PilT, the target of this design, is a bacterial protein annotated as a twitching motility protein, and the chain used here may be a single domain of it. The site was a largely helical surface in which nonpolar side chains lay among acidic ones. The binder was a nanobody, and residues are numbered sequentially along each chain, not by an antibody scheme. Every structure and binding effect was computed, not measured.

Target sequence: MLLLDTHVLVWLDEGSHRLGANALQAIIESLPAGQLGVATISFWEIAMLIEKNRLTMQTALDVWRSDLLQAGLVEFPLQGTTALRAGQLQMFHGDPADRIIVATAIENGATLVTADEKILSWVPLQQKIDARL

Starting nanobody: AVQLQASGGGFVQPGGSLRLSCAASGFTFGLTRDGWFRQAPGKEREFVSSIISNSDYTNYADSVKGRFTISRDNSKNTVYLQMNSLRAEDTATYYCAKADGPTFSTRNLYWGQGTQVTVSS

A model of the two together, with the target as the first chain:
């Protein structure tokens, strides 16, 4: 089970070369098995990027989300237990969305695919893939 | 560049069957989604079916579930749509599409030429 960080989801949808070959291969293998996920908070982050004119989308965001889920991605909801864990991460200096994504990965036993150095360097998260490789 | 050629349309009586083909050539991204869409006169283009490359993961519009089957032959780089139990409301121009990535909402979306399907007595 893979969980995509928000920027990795955007890279995948854009066909960006910033997404490394190892990470892309893992994603390709996980999608048919229903083992590729996205956290609900990632859609909030994308909505904020669009509001701030830092991301442009060709279709309405709700249409884009529905299409993504129809492609086979699984959405991991933000549950109360996840929110508590996100607030309680020790010595993690990520923003609130980063904390929620990390807590989602831990709580679901998922491998987090990310290029964020704060997440990659945080030792208590052992199941992670550097998205650049 | 990616080029798509759709074929296999024709005239058929209600209850009949047709098989559409979409042959692809050119460069593609490693994760792709192939799909079929249709457009009846005076209506907007609507989703019919899709398949993720190198997988059996398929999706269907509710109006065609149980009657249409999408498949892919990777050796021929060709996507098929088997249409059974055809109805008059299936009459439309059918288009194949290929996306570089998991969504058809991507800017790397490619379309084939349409093929006409007419279901009439």
């Amino acid at each position: 089970m893979l969980l995509l960080d928000t920027h990795v989801l955007v890279w995948l949808d854009e066909g960006s070369h910033r997404l490394g070959a190892n990470a892309l291969q893992a994603i390709i293998e996980s999608l048919p098995a229903g083992q590729l996920g996205v956290a609900t908070i990632s859609f909030w982050e994308i909505a904020m990027l669009i509001e701030k004119n830092r991301l442009t989308m060709q279709t309405a965001l709700d249409v884009w989300r529905s299409d993504l889920l129809q492609a086979g991605l699984v959405e991991f909801p933000l549950q109360g237990t996840t929110a508590l864990r996100a607030g309680q991460l020790q010595m993690f200096h990520g923003d609130p969305a980063d904390r929620i994504i990390v807590a989602t990965a831990i709580e679901n036993g998922a491998t987090l695919v990310t290029a964020d150095e704060k997440i990659l360097s945080w030792v208590p998260l052992q199941q992670k893939i550097d998205a650049r490789l | 560049a990616v080029q798509l050629q759709a074929s296999g349309g024709g005239f058929v009586q209600p209850g009949g069957s047709l098989r559409l083909s979409c042959a692809a050539s050119g460069f593609t991204f490693g994760l792709t989604r192939d799909g079929w869409f249709r457009q009846a006169p005076g209506k907007e283009r609507e989703f019919v079916s899709s398949i993720i490359s190198n997988s059996d993961y398929t999706n269907y519009a509710d109006s065609v579930k149980g009657r249409f089957t999408i498949s892919r032959d990777n050796s021929k780089n060709t996507v098929y749509l088997q249409m059974n139990s055809l109805r008059a409301e299936d009459t439309a121009t059918y288009y194949c599409a290929k996306a570089d990535g998991p969504t058809f909402s991507t800017r790397n979306l490619y379309w084939g030429q349409g093929t006409q399907v007419t279901v009439s007595s």

In the starting model, the nanobody's CDR3 loop lay across target Leu12, Trp64 and Leu68 and made polar contacts with Asp13, Glu14 and Asp67. CDR1 reached target Leu24, Ile28 and Asp67, while CDR2 met target Leu31, Pro32 and Gln70 to Gly72. Each mutant was built on, and compared with, the incumbent, meaning the best design so far.

The first edit, T103W, replaced a CDR3 threonine that hydrogen-bonded to target Asp13 and rested against Trp64, Asp67 and Leu68. Incorporating it was predicted to reduce affinity sharply. The mutant could not be placed reliably on the target. Threonine offers both a hydroxyl and a methyl group in a small volume, and the indole probably needed more room than the site allowed.

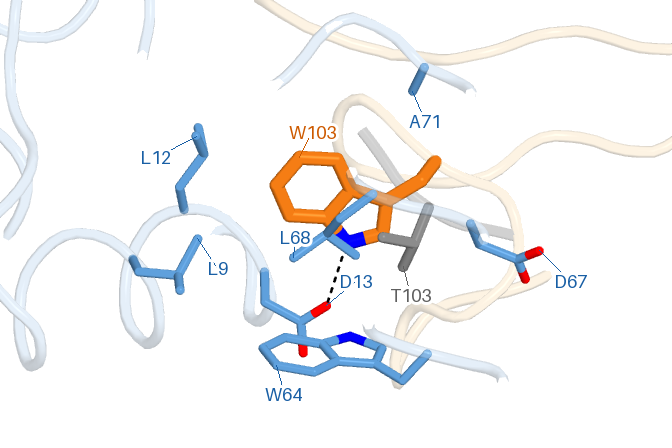
Close-up of T103W near target Asp13, Trp64, Asp67 and Leu68, with the old side chain gray, the new one orange and target residues blue. Here and below, any dashes link polar atoms that lie close in one sampled model; a bond that most other predictions lack is treated as absent in the text.

S105Y changed a CDR3 serine that hydrogen-bonded to target Thr59 and, through its backbone, to Asp67. With this edit applied, predicted binding was enhanced, and the mutant became the incumbent. Tyr105 gave up those hydrogen bonds but lay against target Thr59, Val63 and Asp67. Burying a broad ring apparently repaid the loss.

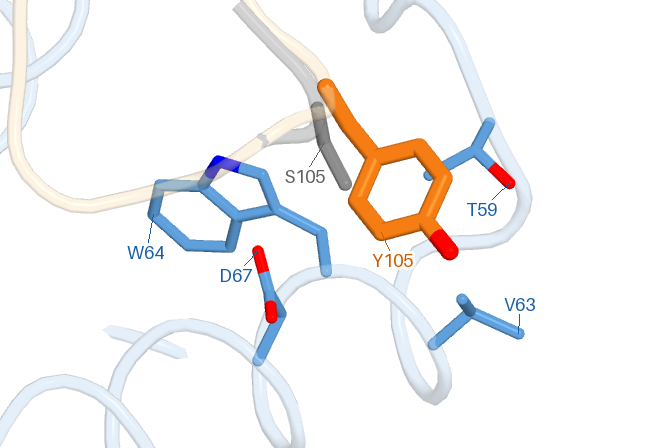
Close-up of S105Y with target Thr59, Val63, Trp64 and Asp67.

S55I+T106N altered CDR2 Ser55, which touched target Pro32, and CDR3 Thr106, which hydrogen-bonded to the backbone of target Asp13. In the model, this mutant looked like a long step backward. Ile55 added target Leu31 and Asn106 kept the hydrogen bond, but binder Phe47 and Asn59 stopped packing against target Gln70. The binder may have shifted, though neither edit could be blamed alone.

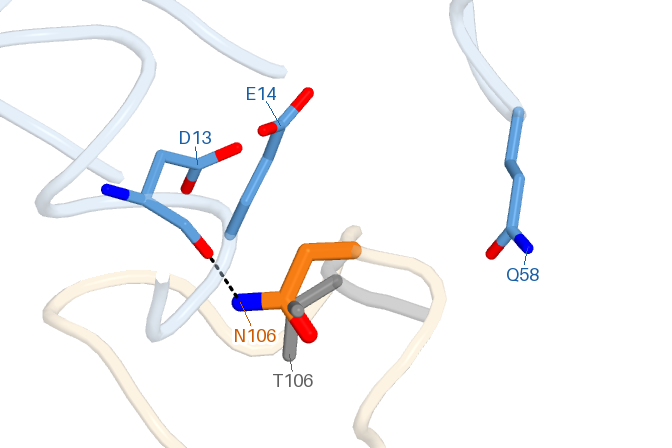
Close-up of T106N with target Asp13, Glu14 and Gln58.

Y105T exchanged the ring that covered target Thr59, Val63 and Asp67 for a short, branched side chain. Following the edit, the modelled complex showed impaired binding. Thr105 reached only Thr59, which suggested that the tyrosine's value lay in its reach more than in having a hydroxyl.

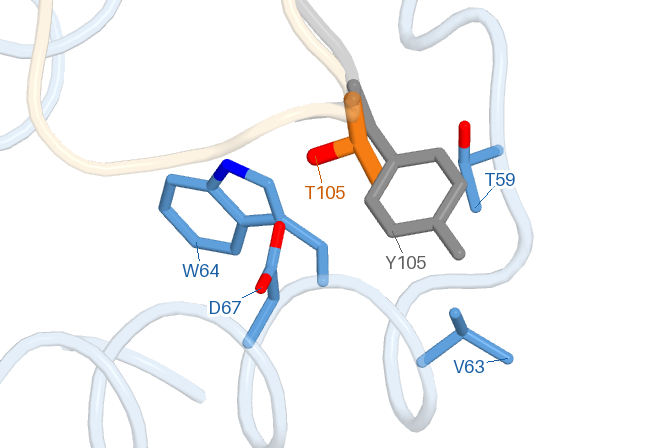
Close-up of Y105T with target Thr59, Val63 and Asp67.

Y105L+R107H replaced the same tyrosine together with CDR3 Arg107, which formed a salt bridge with target Glu14 and touched Gln58. In the presence of both edits, computed binding appeared greatly diminished. No dependable arrangement of the complex emerged. Leucine lacks the flat ring, and histidine is shorter than arginine and mostly neutral, so either could have contributed.

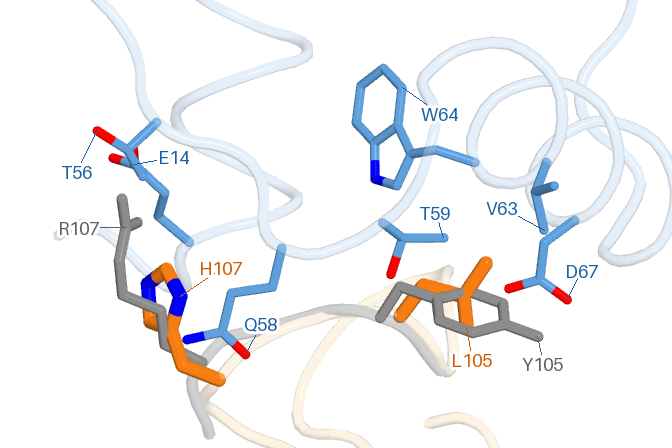
Close-up of Y105L+R107H with target Glu14, Gln58, Thr59 and Val63.

F104S changed a CDR3 phenylalanine whose backbone hydrogen-bonded to target Asp67. Incorporating it was expected to cut affinity severely, and the binder's position became uncertain. The contacts did not explain this, since serine can make the same backbone bond. The ring may have helped to hold the loop in shape.

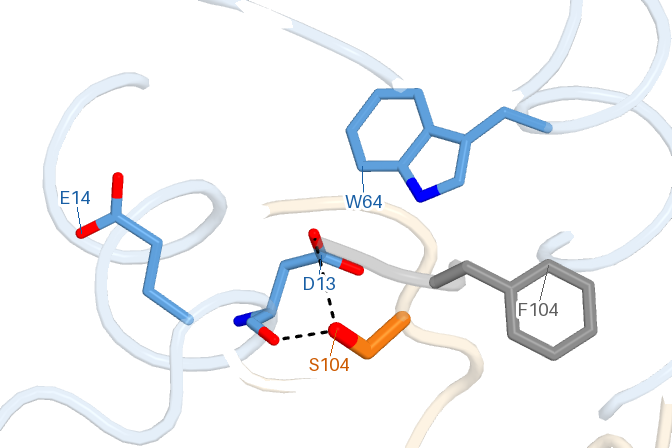
F104S with target Asp13, Glu14 and Trp64, the old binder laid onto the new pose.

R33Y replaced a CDR1 arginine that formed a salt bridge with target Asp67, hydrogen-bonded to its backbone and touched Ala71. With the edit applied, predicted binding was much reduced, and no trustworthy contacts could be assigned. A neutral phenol cannot pair its charge with a carboxylate, which was probably part of the cost.

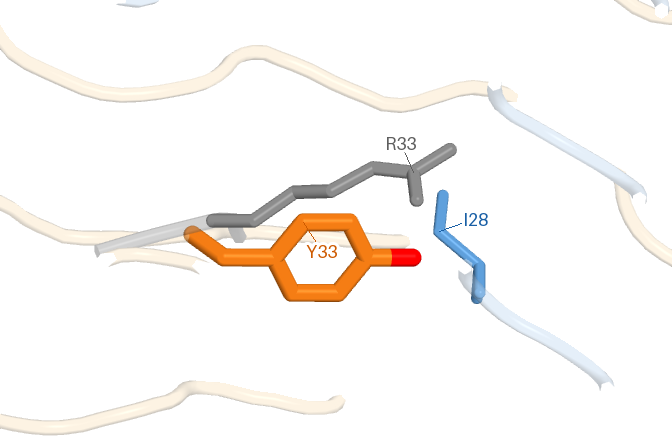
R33Y with target Ile28, the old binder laid onto the new pose.

R33K put a different cation in place of that arginine, opposite target Asp67. This mutant looked like a step backward in the prediction, though a smaller one than R33Y. Lys33 kept the salt bridge but lost the backbone hydrogen bond and the Ala71 contact, and the binder's contacts with target Gln70 were rearranged. Charge thus seemed to supply only part of what the branched guanidinium group offered.

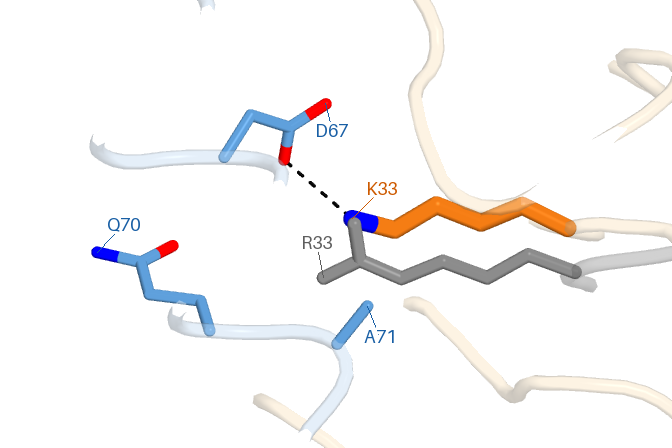
Close-up of R33K with target Asp67, Gln70 and Ala71.

I52L+S55T made conservative changes in CDR2, where Ile52 touched target Leu31 and Ser55 touched target Pro32. Following these edits, the complex showed severely impaired binding in the model. Both new residues kept their partners, and only the contact of binder Phe47 with target Gln70 disappeared. So little change did not account for so large a drop.

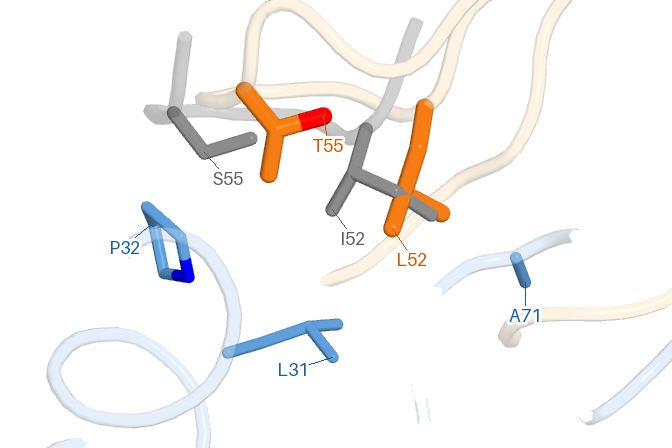
Close-up of I52L+S55T with target Leu31, Pro32 and Ala71.

Y105A substituted a methyl group for the side chain that lay on target Thr59, Val63 and Asp67. In its presence, predicted binding appeared much diminished. Ala105 touched target Thr59 and Trp64 and recovered the backbone bond to Asp67, but did not reach Val63. As with serine and threonine, a small residue seemed unable to cover this surface.

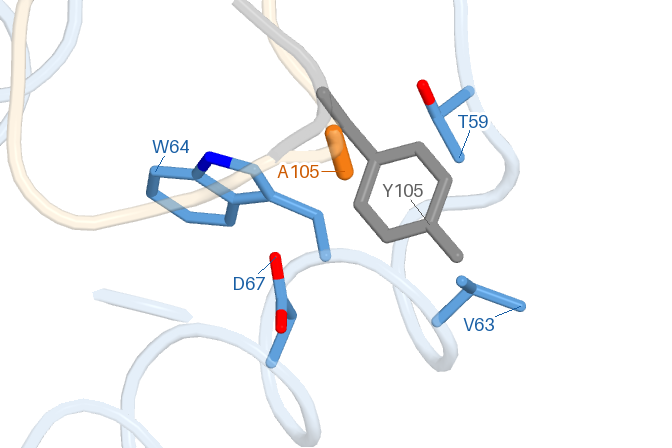
Close-up of Y105A with target Thr59, Val63, Trp64 and Asp67.

I52H+Y105K introduced polar side chains where Ile52 met target Leu31 and Tyr105 met target Thr59, Val63 and Asp67. Incorporating the pair was predicted to lower affinity steeply, and the model gave no credible placement. Burying polar groups against nonpolar ones is costly, a penalty that could have applied at either position.

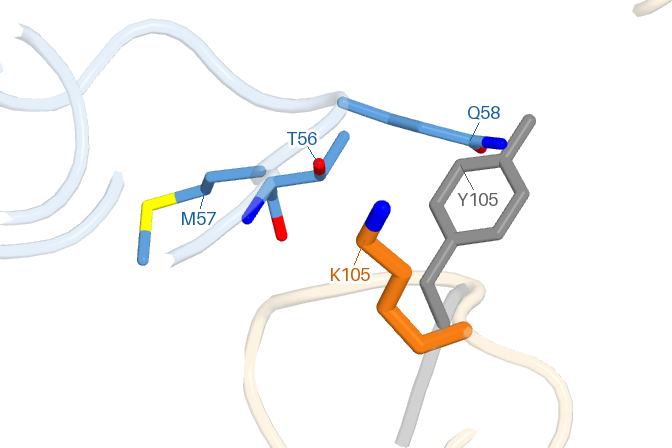
Y105K with target Thr56, Met57 and Gln58, the old binder laid onto the new pose.

S55Y+Y57M changed the CDR2 serine beside target Pro32 and the tyrosine resting on target Ala71 and Gly72. With both applied, modelled binding was reduced. Tyr55 touched target Ile28 and Pro32 and hydrogen-bonded to the Ile28 backbone, while Met57 turned to target Leu31 and Pro32. Binder Ile52 lost target Leu31. The new contacts apparently did not repay those surrendered, but the edits' effects could not be separated.

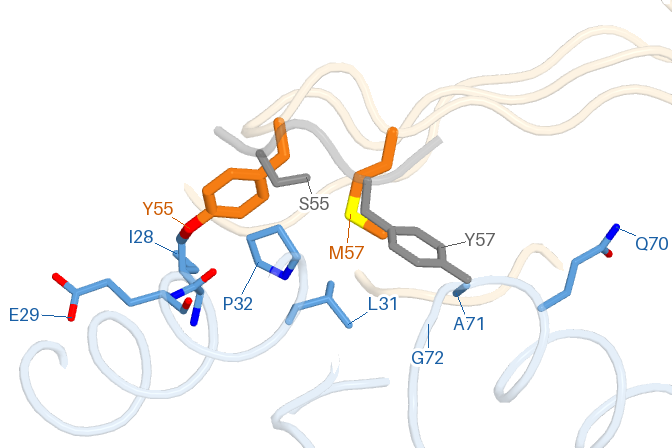
Close-up of S55Y+Y57M with target Ile28, Leu31, Pro32 and Ala71.

P102K replaced a CDR3 proline that sat against target Leu12 and Leu68. By computation, the mutant looked like a major setback, with no well-defined complex. The leucines presumably offered a charged amine nothing in exchange for the water it would have to shed.

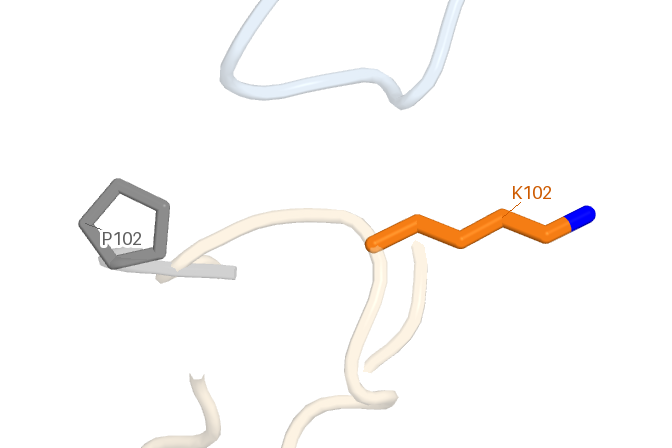
Close-up of P102K, the old binder laid onto the new pose.

L31I changed the binder's own Leu31, in CDR1, which in the incumbent touched target Leu12, Ile28 and Leu31. Following the edit, the complex showed weaker predicted binding. Ile31 kept all the same partners, so the contacts gave no explanation. Branching nearer the backbone may have made for a poorer fit.

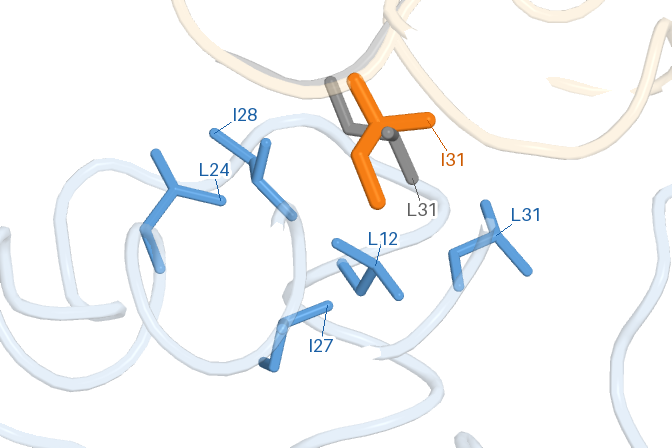
Close-up of binder L31I with target Leu12, Ile28 and Leu31.

Y57I+P102L placed aliphatic side chains where Tyr57 touched target Ala71 and Gly72 and Pro102 touched target Leu12 and Leu68. In the presence of this pair, computed binding appeared enhanced, and the mutant, still carrying S105Y, became the incumbent. Ile57 lay against target Leu31, Pro32 and Ala71. Leu102 kept the proline's partners and added target Leu31 and Ala71, and the backbones of binder Leu102 and Thr103 now hydrogen-bonded to target Asp13. Together the edits probably filled the nonpolar patch more fully, and removing proline also freed a backbone amide.

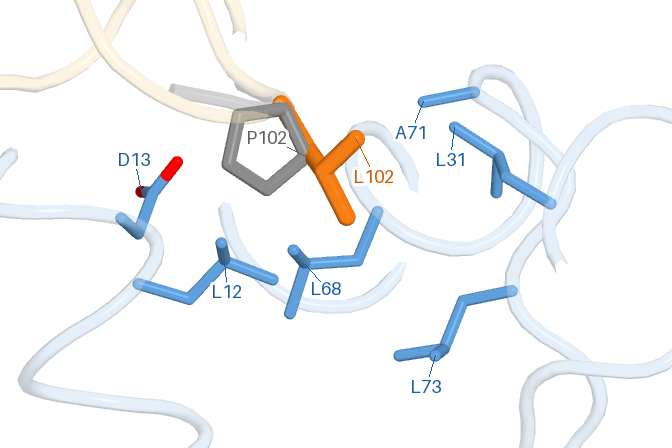
Close-up of P102L with target Leu12, Asp13, Leu31, Leu68 and Ala71.

I57Y kept Leu102 but restored tyrosine in place of the isoleucine that touched target Leu31, Pro32 and Ala71. Incorporating it was predicted to reduce affinity. Tyr57 returned to target Ala71 and Gly72. This comparison isolated a benefit of Ile57 alongside Leu102, probably from its fit against target Leu31 and Pro32, but did not establish the leucine's own share.

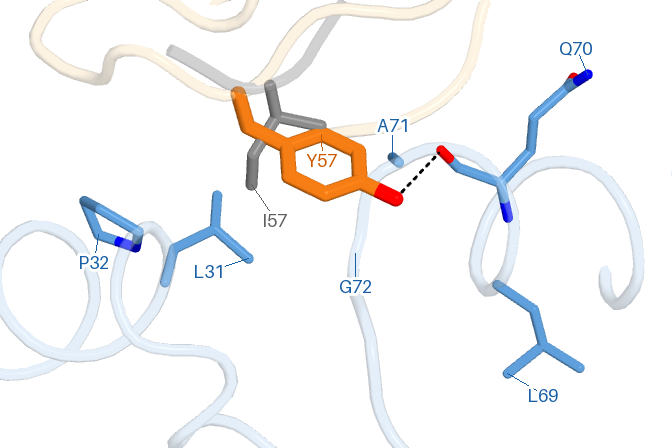
Close-up of I57Y with target Leu31, Pro32, Ala71 and Gly72.

L102R+T106D put charges at CDR3 Leu102, which lay among target Leu12, Leu31, Leu68 and Ala71, and at Thr106, which bonded to the backbone of target Asp13. With both applied, binding was expected to fall greatly, and the binder could not be positioned with confidence. Arginine may have suited the nonpolar patch as poorly as lysine had, or aspartate may have been repelled by target Asp13 and Glu14.

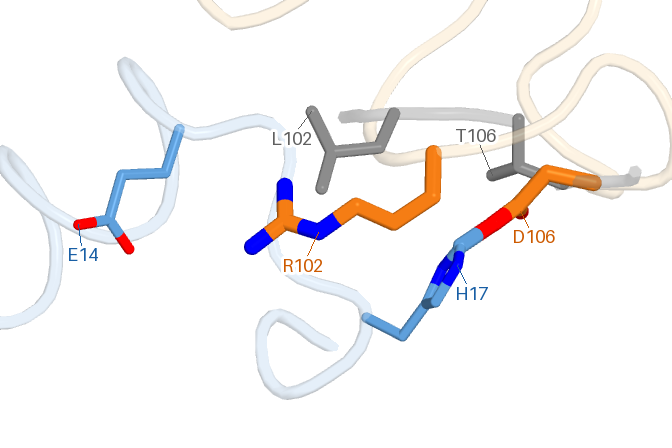
L102R+T106D with target Glu14 and His17, the old binder laid onto the new pose.

S55W enlarged the CDR2 serine next to target Pro32. The mutant looked like a large step backward in the model. Trp55 reached target Ile28 as well as Pro32, and binder Arg33 and Ile52 gained contacts, but Phe29 left target Leu12 and Ile57 left target Ala71. The bulky ring may have nudged the binder out of a better seating.

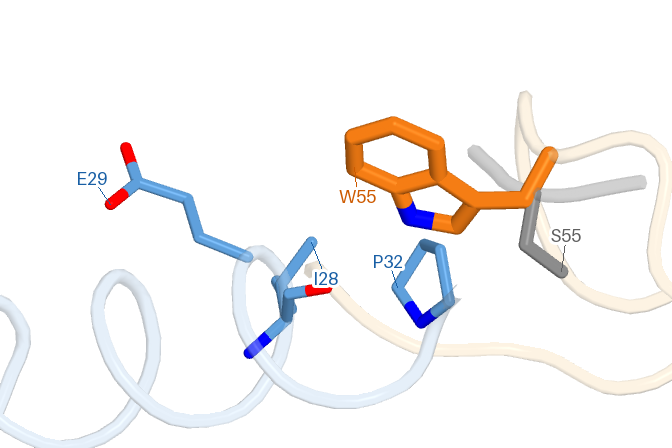
Close-up of S55W with target Ile28, Glu29 and Pro32.

The best design of the series was therefore Y57I+P102L+S105Y. It was predicted to bind far better than the starting nanobody, although confidence in its modelled interface was only moderate.

Final nanobody: AVQLQASGGGFVQPGGSLRLSCAASGFTFGLTRDGWFRQAPGKEREFVSSIISNSDITNYADSVKGRFTISRDNSKNTVYLQMNSLRAEDTATYYCAKADGLTFYTRNLYWGQGTQVTVSS

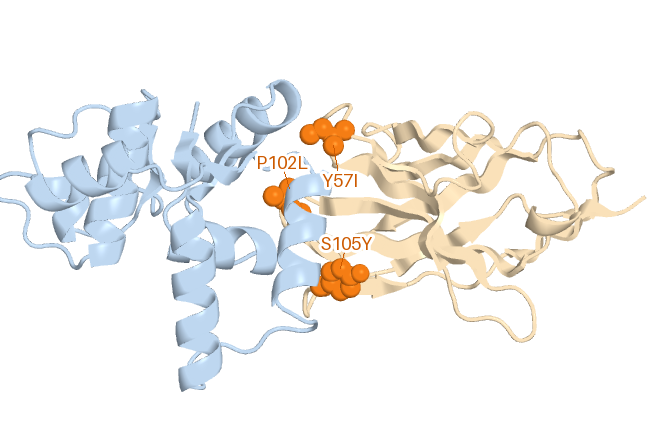
The whole final complex, with the target pale blue, the binder pale orange and the side chains that differ from the start as orange spheres.

For this target, the predictions favored a binder that covered the nonpolar surface while satisfying the acidic residues beside it. Aliphatic side chains, Ile57 and Leu102, suited the patch formed by target Leu12, Leu31, Pro32, Leu68 and Ala71, and leucine was preferred to isoleucine at binder position 31. Position 105 did best with a tyrosine ring reaching target Val63. The polar anchors were binder Arg33, engaging both the side chain and the backbone of target Asp67, and the compact Thr103, hydrogen-bonded to target Asp13. Binder Phe104 was worth keeping even though its contact came through the backbone.

The predictions disfavored positive charge at binder position 102, great bulk at 103, small side chains at 104 and 105, and even lysine in place of Arg33. Position 55 was best left as serine, since every mutant that enlarged it, alone or with another edit, ranked lower, even when the new side chain touched more of the target.